Client: Here is the target, glutathione transferase: MGLELYLDLMSQPCRAVYIFAKKNGIPFQLCPVDLLKGQHYTESFTQVNPLRKVPALKDGDFTLAESVAILLYLSRKYKAPDHWYPQDLQARARVDEYLSWQHTTLRSCCTRATWQKLLFPVFLGQAVPPETLAATLAELDRCLQLLEDKFLRDQPFLAGPRISVADLVAITELMHLLSLQMPAQTSRVDQGMEAAPKRTFPRRPLQF

And the starting 65-residue minibinder: DFRERKTLRFYVKMLLKLFGIDNPESYQKLLFKELKESLKEIKKQGKNEEEVIEKLKKIIKDFFS

Predicted complex (target, then binder):
């Protein structure tokens, strides 16, 4: 009986858990949960996670929800390299500080902006009042300013000189913003390269 | 807004390379394609459209939370 990870790889927190497990050679069985088909509402999945959310972990009889908790559990159980979640008191505190802040602030800002700018108007055909969107974008801008000024500053990674779970969590949240800023991202680089390579997406969730 | 934040853009590009995430836009396009197809399929079933849209919003909210 081995480690089971219940994931929808189209979900950003699930991608963070998946990347961490793959990067650290953690053996697991991928248990797909298709959120768009409502598979997180089935009785079988509710027995694994009563919160009815992904990612979820089952390790024998032990079950665990919440992507951050899962990342830290895996880091400790499989003794991932120390830089992911440092044992040093102050270094760990910097990682914990970001993880706490992002859960209540950055994730909310990014998710709300994605809903109001893309998901509601473009894919659901639901108008969003301009003043509501403007307020959301202003809040997102304040969150990004804090991310730069408080956390990243002049160092290479959010919590210090070495990459950690903070950076992994951050990149999976910030990838939503890449879609919202696609023209800016392609204007500088692609003028020298023509276009990004076209690829068929794998049906299996193995490659990033 | 985000496009004007050169420090964050370089940080993101560095992490994409370090984590082996090549072409993150392709995953976003796949996600939006799946969302679009799911909405079309639900509407084809002839159910109450407003109720179906609200249920779909709830599922998508769980997806992004």
């Amino acid at each position: 009986m081995g480690l089971e990870l219940y994931l929808d790889l189209m979900s950003q927190p699930c991608r963070a858990v998946y990347i961490f497990a793959k990067k650290n050679g953690i053996p697991f069985q991928l248990c797909p949960v298709d959120l768009l088909k409502g598979q997180h509402y089935t009785e079988s999945f509710t027995q694994v996670n009563p919160l009815r959310k992904v990612p979820a972990l089952k390790d024998g009889d032990f079950t665990l929800a919440e992507s951050v908790a899962i990342l830290l559990y895996l880091s400790r159980k499989y003794k991932a390299p120390d830089h992911w979640y440092p044992q040093d008191l102050q270094a760990r505190a910097r990682v914990d500080e970001y993880l706490s802040w992002q859960h209540t602030t950055l994730r909310s800002c990014c998710t709300r902006a994605t809903w109001q700018k893309l998901l509601f108007p473009v894919f659901l055909g639901q108008a969003v009042p301009p003043e509501t969107l403007a307020a959301t974008l202003a809040e997102l801008d304040r969150c990004l300013q804090l991310l730069e000024d408080k956390f990243l500053r002049d160092q290479p990674f959010l919590a210090g000189p070495r990459i950690s779970v903070a950076d992994l969590v951050a990149i999976t949240e910030l990838m939503h913003l890449l879609s919202l800023q696609m023209p800016a991202q392609t204007s500088r680089v692609d003028q020298g390269m023509e276009a990004a390579p076209k690829r068929t997406f794998p049906r299996r969730p193995l490659q990033f | 807004d985000f496009r004007e934040r050169k420090t964050l853009r370089f940080y993101v590009k560095m992490l994409l390379k370090l984590f082996g995430i090549d072409n993150p836009e392709s995953y976003q396009k796949l996600l939006f394609k799946e969302l679009k197809e799911s909405l079309k399929e639900i509407k084809k079933q002839g159910k109450n459209e407003e109720e179906v849209i609200e249920k779909l919003k709830k599922i998508i909210k769980d997806f992004f939370s």

What is the site like?

Consultant: It is mostly helical. The target offers hydrophobic surfaces around Phe157, Ile171, Met10 and Phe123, with polar groups such as His40, Asp141 and Glu148 alongside. Every structure and outcome here is computed, with no affinity measurement behind it.

Client: In each variant, the replaced residues are the binder's and their partners the target's. Phe19 nestles among Ile19, Trp84, Ile163, Leu168 and Ile171, while Ile53 grazes Gln126. How would you describe the impact of F19R with I53L?

Consultant: Strongly negative, most likely. No reliable pose emerges. Burying arginine's charge in that greasy pocket is the probable cause.

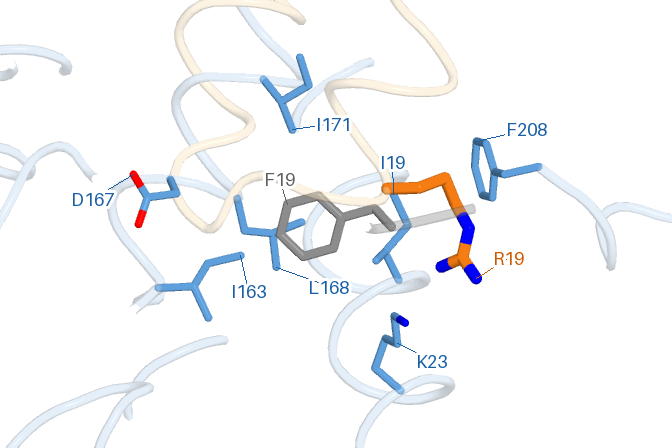
F19R overlaid on the earlier pose near Ile19, Ile163 and Ile171, with the old side chain gray, the new orange and target residues blue. Here and below, any dashes link polar atoms that lie close in one sampled model; the text goes by what most predictions agree on, which may be fewer bonds.

Client: Arg9 has no steady partner, and Asp22 forms a salt bridge with Arg199. Tell me whether R9S with D22P affects binding.

Consultant: Not in the predictions. Neither new residue holds a contact, so that bridge seems dispensable.

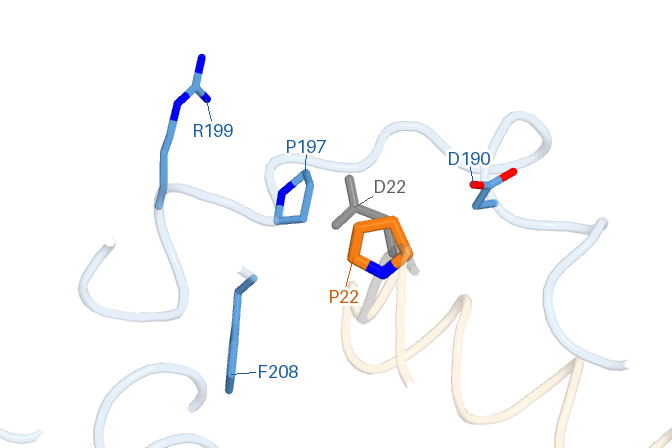
D22P near the target's Pro197 and Arg199.

Client: Leu39 only brushes Phe123. Is the binder improved by L39F, with R9K at the free position and F19V in the pocket?

Consultant: It appears not; predicted binding holds level. Val19 keeps only Ile19, while Phe39 rests against Phe123. The pocket may tolerate a smaller hydrophobic residue, or the added contact may compensate.

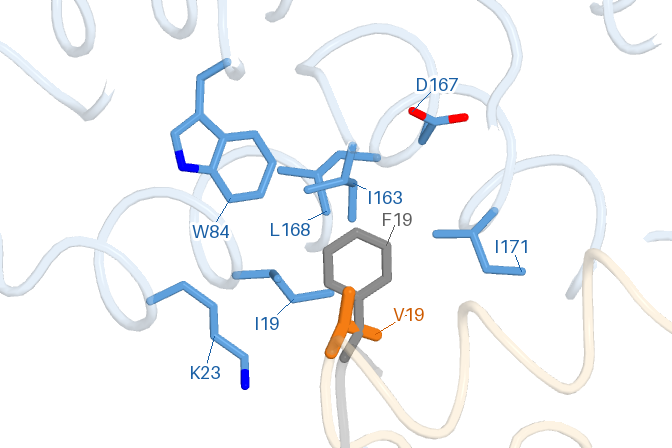
F19V among the target's Ile19, Trp84 and Ile171.

Client: Arg5 forms salt bridges with Asp141 and Glu148, Ile21 touches Met175, and Asp62 hydrogen-bonds to His40 and Tyr41. How does binding shift, if at all, with R5H, I21V and D62S?

Consultant: The modelled shift is downward, and the pose moves. Val21 and Ser62 keep those partners, but His5 offers hydrogen bonds in place of salt bridges. Less positive charge beside two acids may explain it.

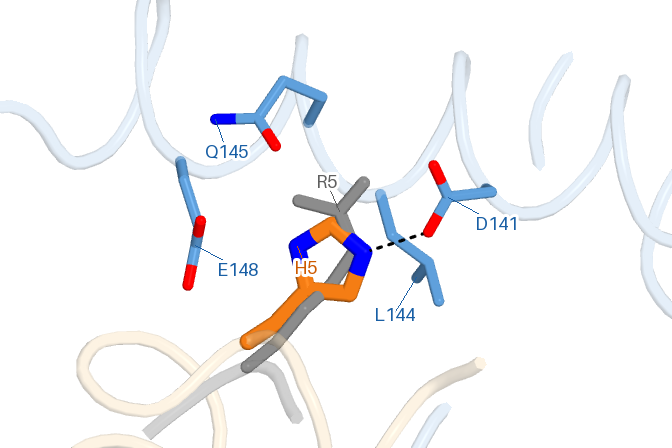
R5H beside the target's Asp141 and Glu148.

Client: Phe64 lies against Leu119 and His176, and Ile53 is still marginal. True or false: I53T with F64V would cost binding.

Consultant: False; binding is expected to hold. Val64 touches Thr111 instead, and Thr53 skims Leu124. The large ring seems optional.

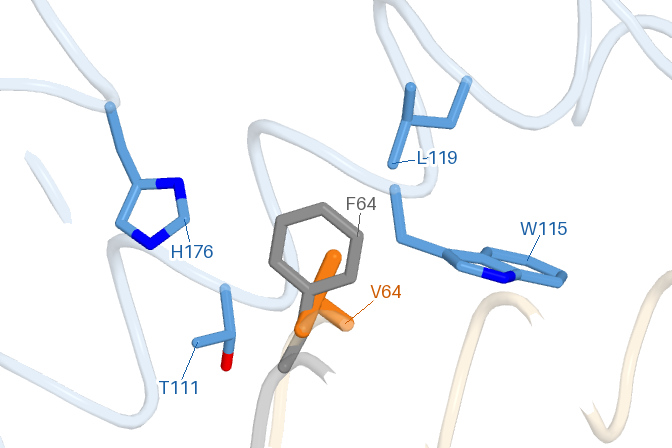
F64V near the target's Thr111, Leu119 and His176.

Client: Phe32 touches Leu118 and Phe123, and Phe63 meets Met10, Ser11 and Leu35. Any binding penalty from F32Y with F63I?

Consultant: None; a gain is predicted, and this becomes the working design. In a shifted pose, Tyr32 keeps Phe123, Ile63 adds Leu36, and the binder's Lys58 hydrogen-bonds to Tyr41. A branched side chain may fit those leucines better, though either replacement could be responsible.

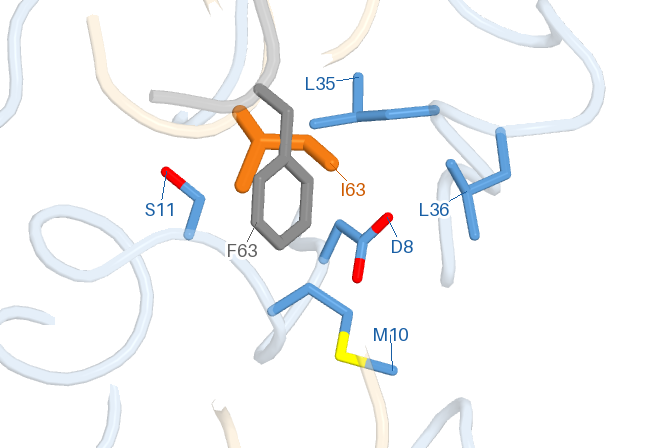
F63I beside the target's Met10, Leu35 and Leu36.

Client: Tyr27 now touches Leu9 and Arg15, and the binder's Leu35 touches Leu36 and Phe123. What is the impact of Y27F with L35E?

Consultant: Very negative, most likely. Phe27 trades Leu9 for His176. Glu35 keeps its neighbors but puts a charge between hydrophobic side chains, which I suspect costs more than the missing hydroxyl.

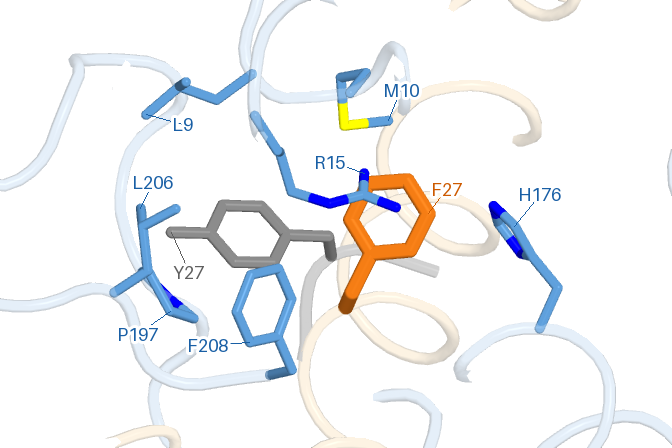
Y27F near the target's Leu9, Arg15 and His176.

Client: Phe2 contacts Leu144, Leu177 and Gln181, Leu18 contacts Phe157, and Leu30 contacts Met10. Do F2A, L18K and L30F together affect binding?

Consultant: They seem to: predicted binding weakens. Phe30 adds Pro202, but Ala2 loses its partners and Lys18 leaves Phe157. The pose moves, and the binder's Arg5 loses its Glu148 salt bridge. Lost hydrophobic packing plausibly contributes.

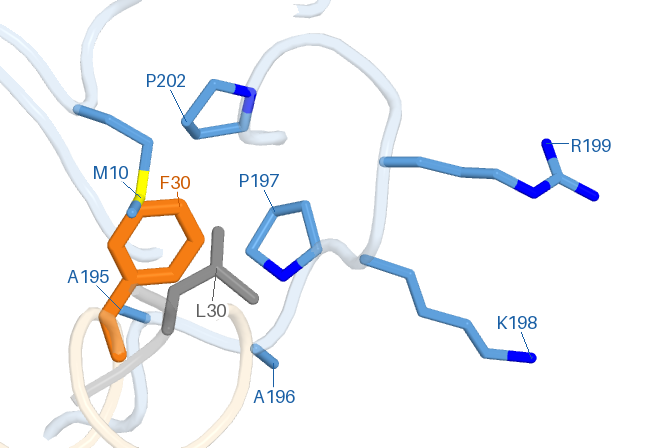
L30F near the target's Met10 and Pro202.

Client: Glu34 touches Met10 and Leu36, while Ser26 and Glu49 have no steady partners. Is the binder improved by S26N, E34Q and E49M?

Consultant: Apparently not; the prediction hardly changes. Gln34 keeps Leu36, and the others make only glancing contacts, suggesting peripheral positions.

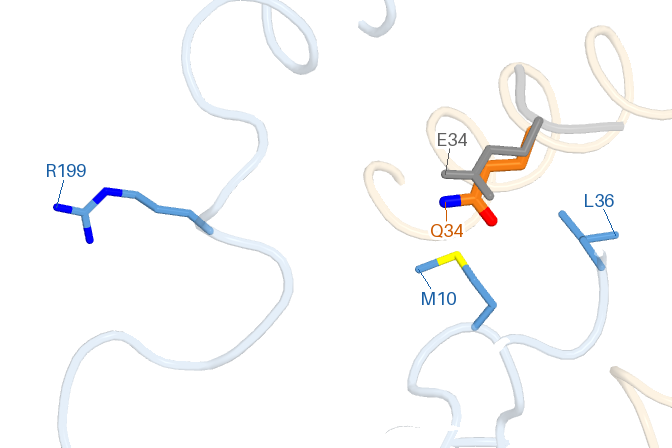
E34Q beside the target's Met10 and Leu36.

Client: With Leu30 on Met10 and Leu39 just reaching Phe123, how does binding shift with L30F and L39M?

Consultant: Downward, by prediction. Phe30 retains Met10 and Met39 settles against Phe123, but the pose moves. Both variants containing L30F fare worse, so the ring may be awkward there, though neither isolates it.

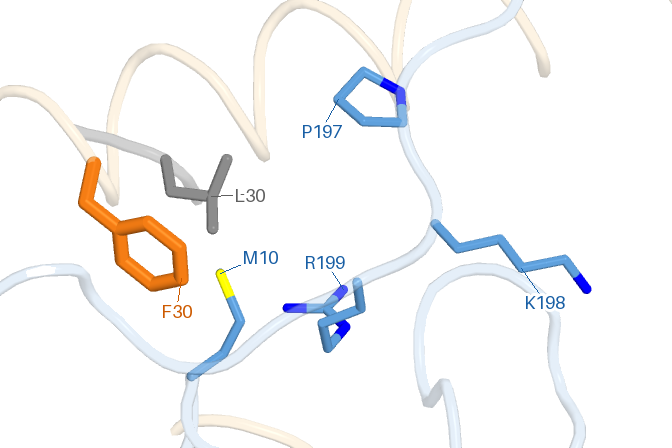
L30F near the target's Met10 and Arg199.

Client: Phe2 sits by Leu144, Pro24 touches Met175 and Leu178, and Gln28 hydrogen-bonds to His176 and Ser179. True or false: F2L, P24E and Q28G would cost binding.

Consultant: True, with a large predicted loss. Leu2 moves to Leu174 and Leu178, Glu24 loses Met175, and Gly28 forfeits both hydrogen bonds. Glycine may also loosen the binder's second helix.

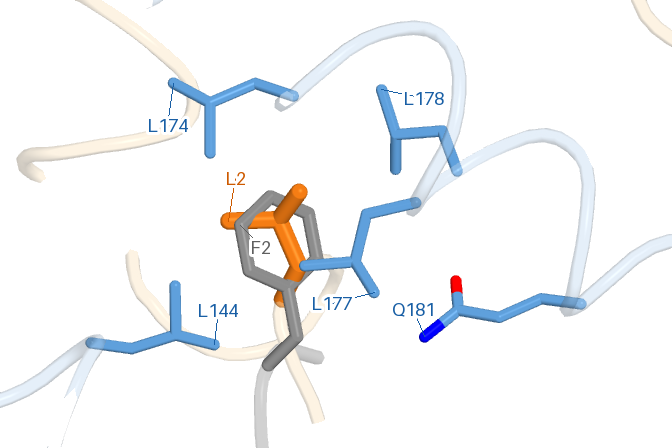
F2L among the target's Leu144, Leu174 and Leu178.

Client: The binder's Leu35 lies against Leu36 and Phe123, and Lys58 bonds to Tyr41. Any penalty from L35H with K58E?

Consultant: Yes, a computed penalty. His35 swaps Phe123 for Met10, and Glu58 loses the hydrogen bond. Position 35 again seems to dislike polarity, although the lost bond could matter too.

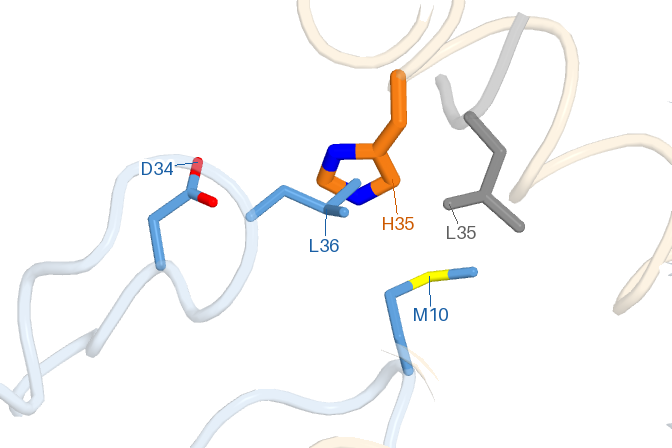
L35H near the target's Met10 and Leu36, with the old binder overlaid on the new pose.

Client: Leu15 contacts Phe157, Asp167 and Ile171, Glu25 skims Leu178 and Ser179, and Leu30 touches Met10. How would you describe L15D, E25I and L30Q together?

Consultant: Severely negative, most likely. Ile25 leans on Leu178, but Asp15 scarcely reaches Ile171, Gln30 leaves Met10, and the pose moves. An acid facing a hydrophobic patch and the target's Asp167 is my main suspect.

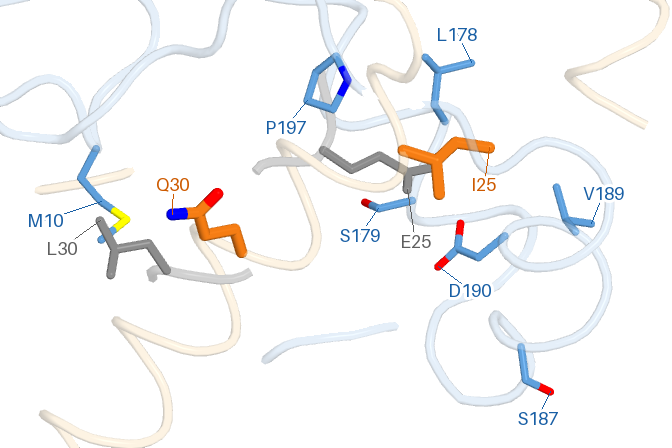
E25I and L30Q near the target's Leu178, Ser179 and Met10.

Client: Leu8 sits against Leu144, Leu147 and Glu148, Glu25 is marginal, and Glu49 is free. Tell me whether L8N, E25Y and E49D affect binding.

Consultant: They aren't predicted to. Asn8 gives up its packing, but Tyr25 covers Leu178 and Ser179, and the binder's Thr7 hydrogen-bonds to Glu148. These changes may cancel out.

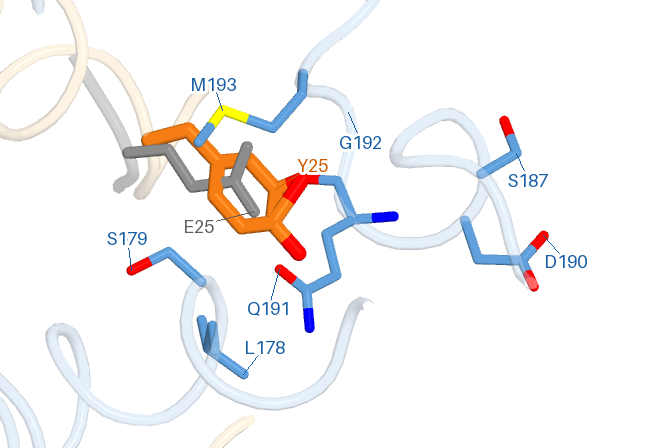
E25Y beside the target's Leu178 and Ser179.

Client: Thr7 grazes Glu148 and Leu152, while Tyr32 and the binder's Leu35 both touch Phe123. Is the binder improved by T7V, Y32F and L35H?

Consultant: It appears not; modelled binding worsens. Val7 remains marginal, Phe32 turns to Val122 and Val189, and His35 again favors Met10. Both leave Phe123, which may account for the decline.

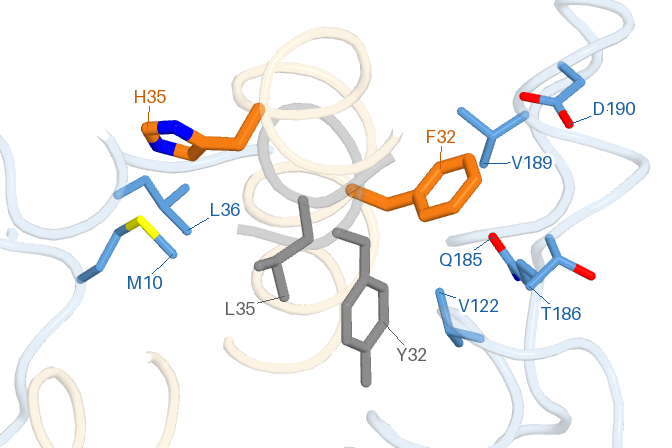
Y32F and L35H near the target's Val122, Val189, Met10 and Leu36.

Client: Leu18 rests on Phe157, and Asp62 bonds to His40 and Tyr41. How does binding shift with L18M and D62W?

Consultant: It is expected to drop. Met18 adds Ile163 and Trp62 adds Lys53, but hydrogen bonds to His40, from the binder's Lys58 to Tyr41, and from its Ile63 to Ser11 disappear. Tryptophan may crowd this polar corner.

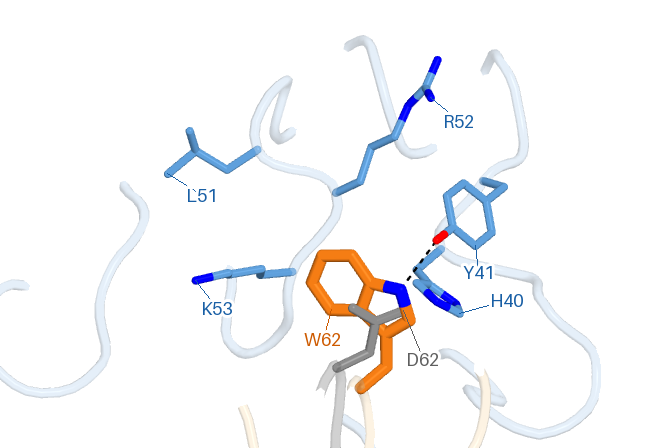
D62W beside the target's His40, Tyr41 and Lys53.

Client: Thr7 is marginal, Lys55 has no steady partner, and Ser65 makes a backbone hydrogen bond with Arg107. True or false: T7V, K55F and S65N would cost binding.

Consultant: False; predicted binding rises, making this the working design. The pose shifts, Phe55 meets Phe123, and Asn65 hydrogen-bonds to Thr111, while Val7 still contributes little contact. The aromatic pairing is a plausible reason, though it isn't isolated.

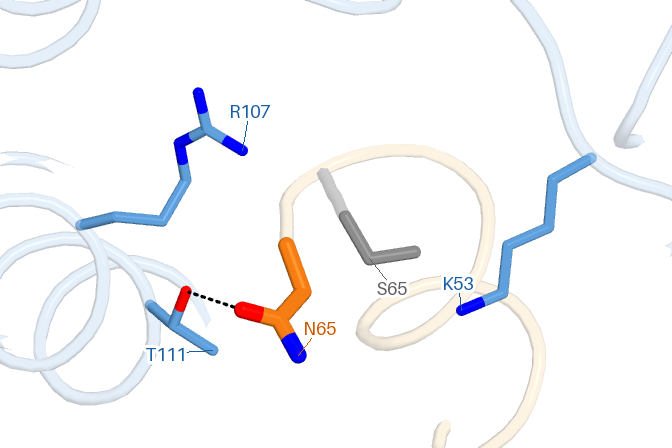
S65N near the target's Arg107 and Thr111.

Client: Which design is best overall?

Consultant: That one, carrying T7V, F32Y, K55F, F63I and S65N. It has a confidently modelled interface and is predicted to bind far better than the start.

Its sequence is: DFRERKVLRFYVKMLLKLFGIDNPESYQKLLYKELKESLKEIKKQGKNEEEVIEFLKKIIKDIFN

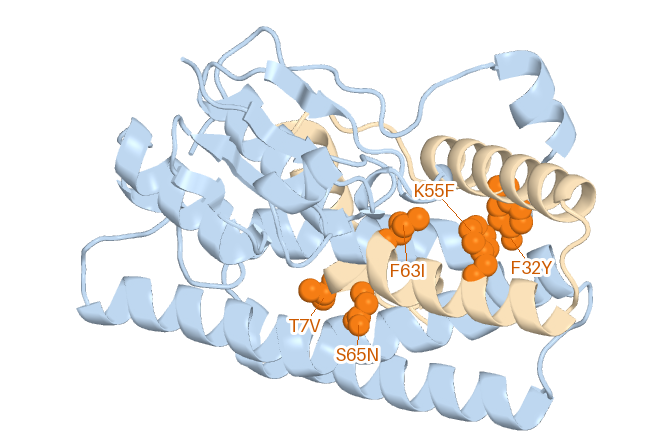
The final complex, with the target pale blue, the binder pale orange and changed side chains as orange spheres.

Client: What does this target want from a binder?

Consultant: The predictions favor hydrophobic side chains on two surfaces. Binder Leu15, Leu18 and Phe19 cover the target's Phe157 and Ile171 region, while binder Leu35 and Phe55 meet its Phe123, and binder Ile63 meets its Met10 and Leu36. They also favor keeping the binder's Phe2 by the target's Leu144, its Arg5 facing Asp141 and Glu148, its Gln28 near Ser179, and its Asp62 at His40 and Tyr41.

They argue against charge at binder positions 15, 19 and 35, histidine at 35, phenylalanine at 30, glycine at 28 and tryptophan at 62. Positions 9, 22, 26, 49 and 53 look permissive. Since replacements come in groups, each single-position preference remains an inference.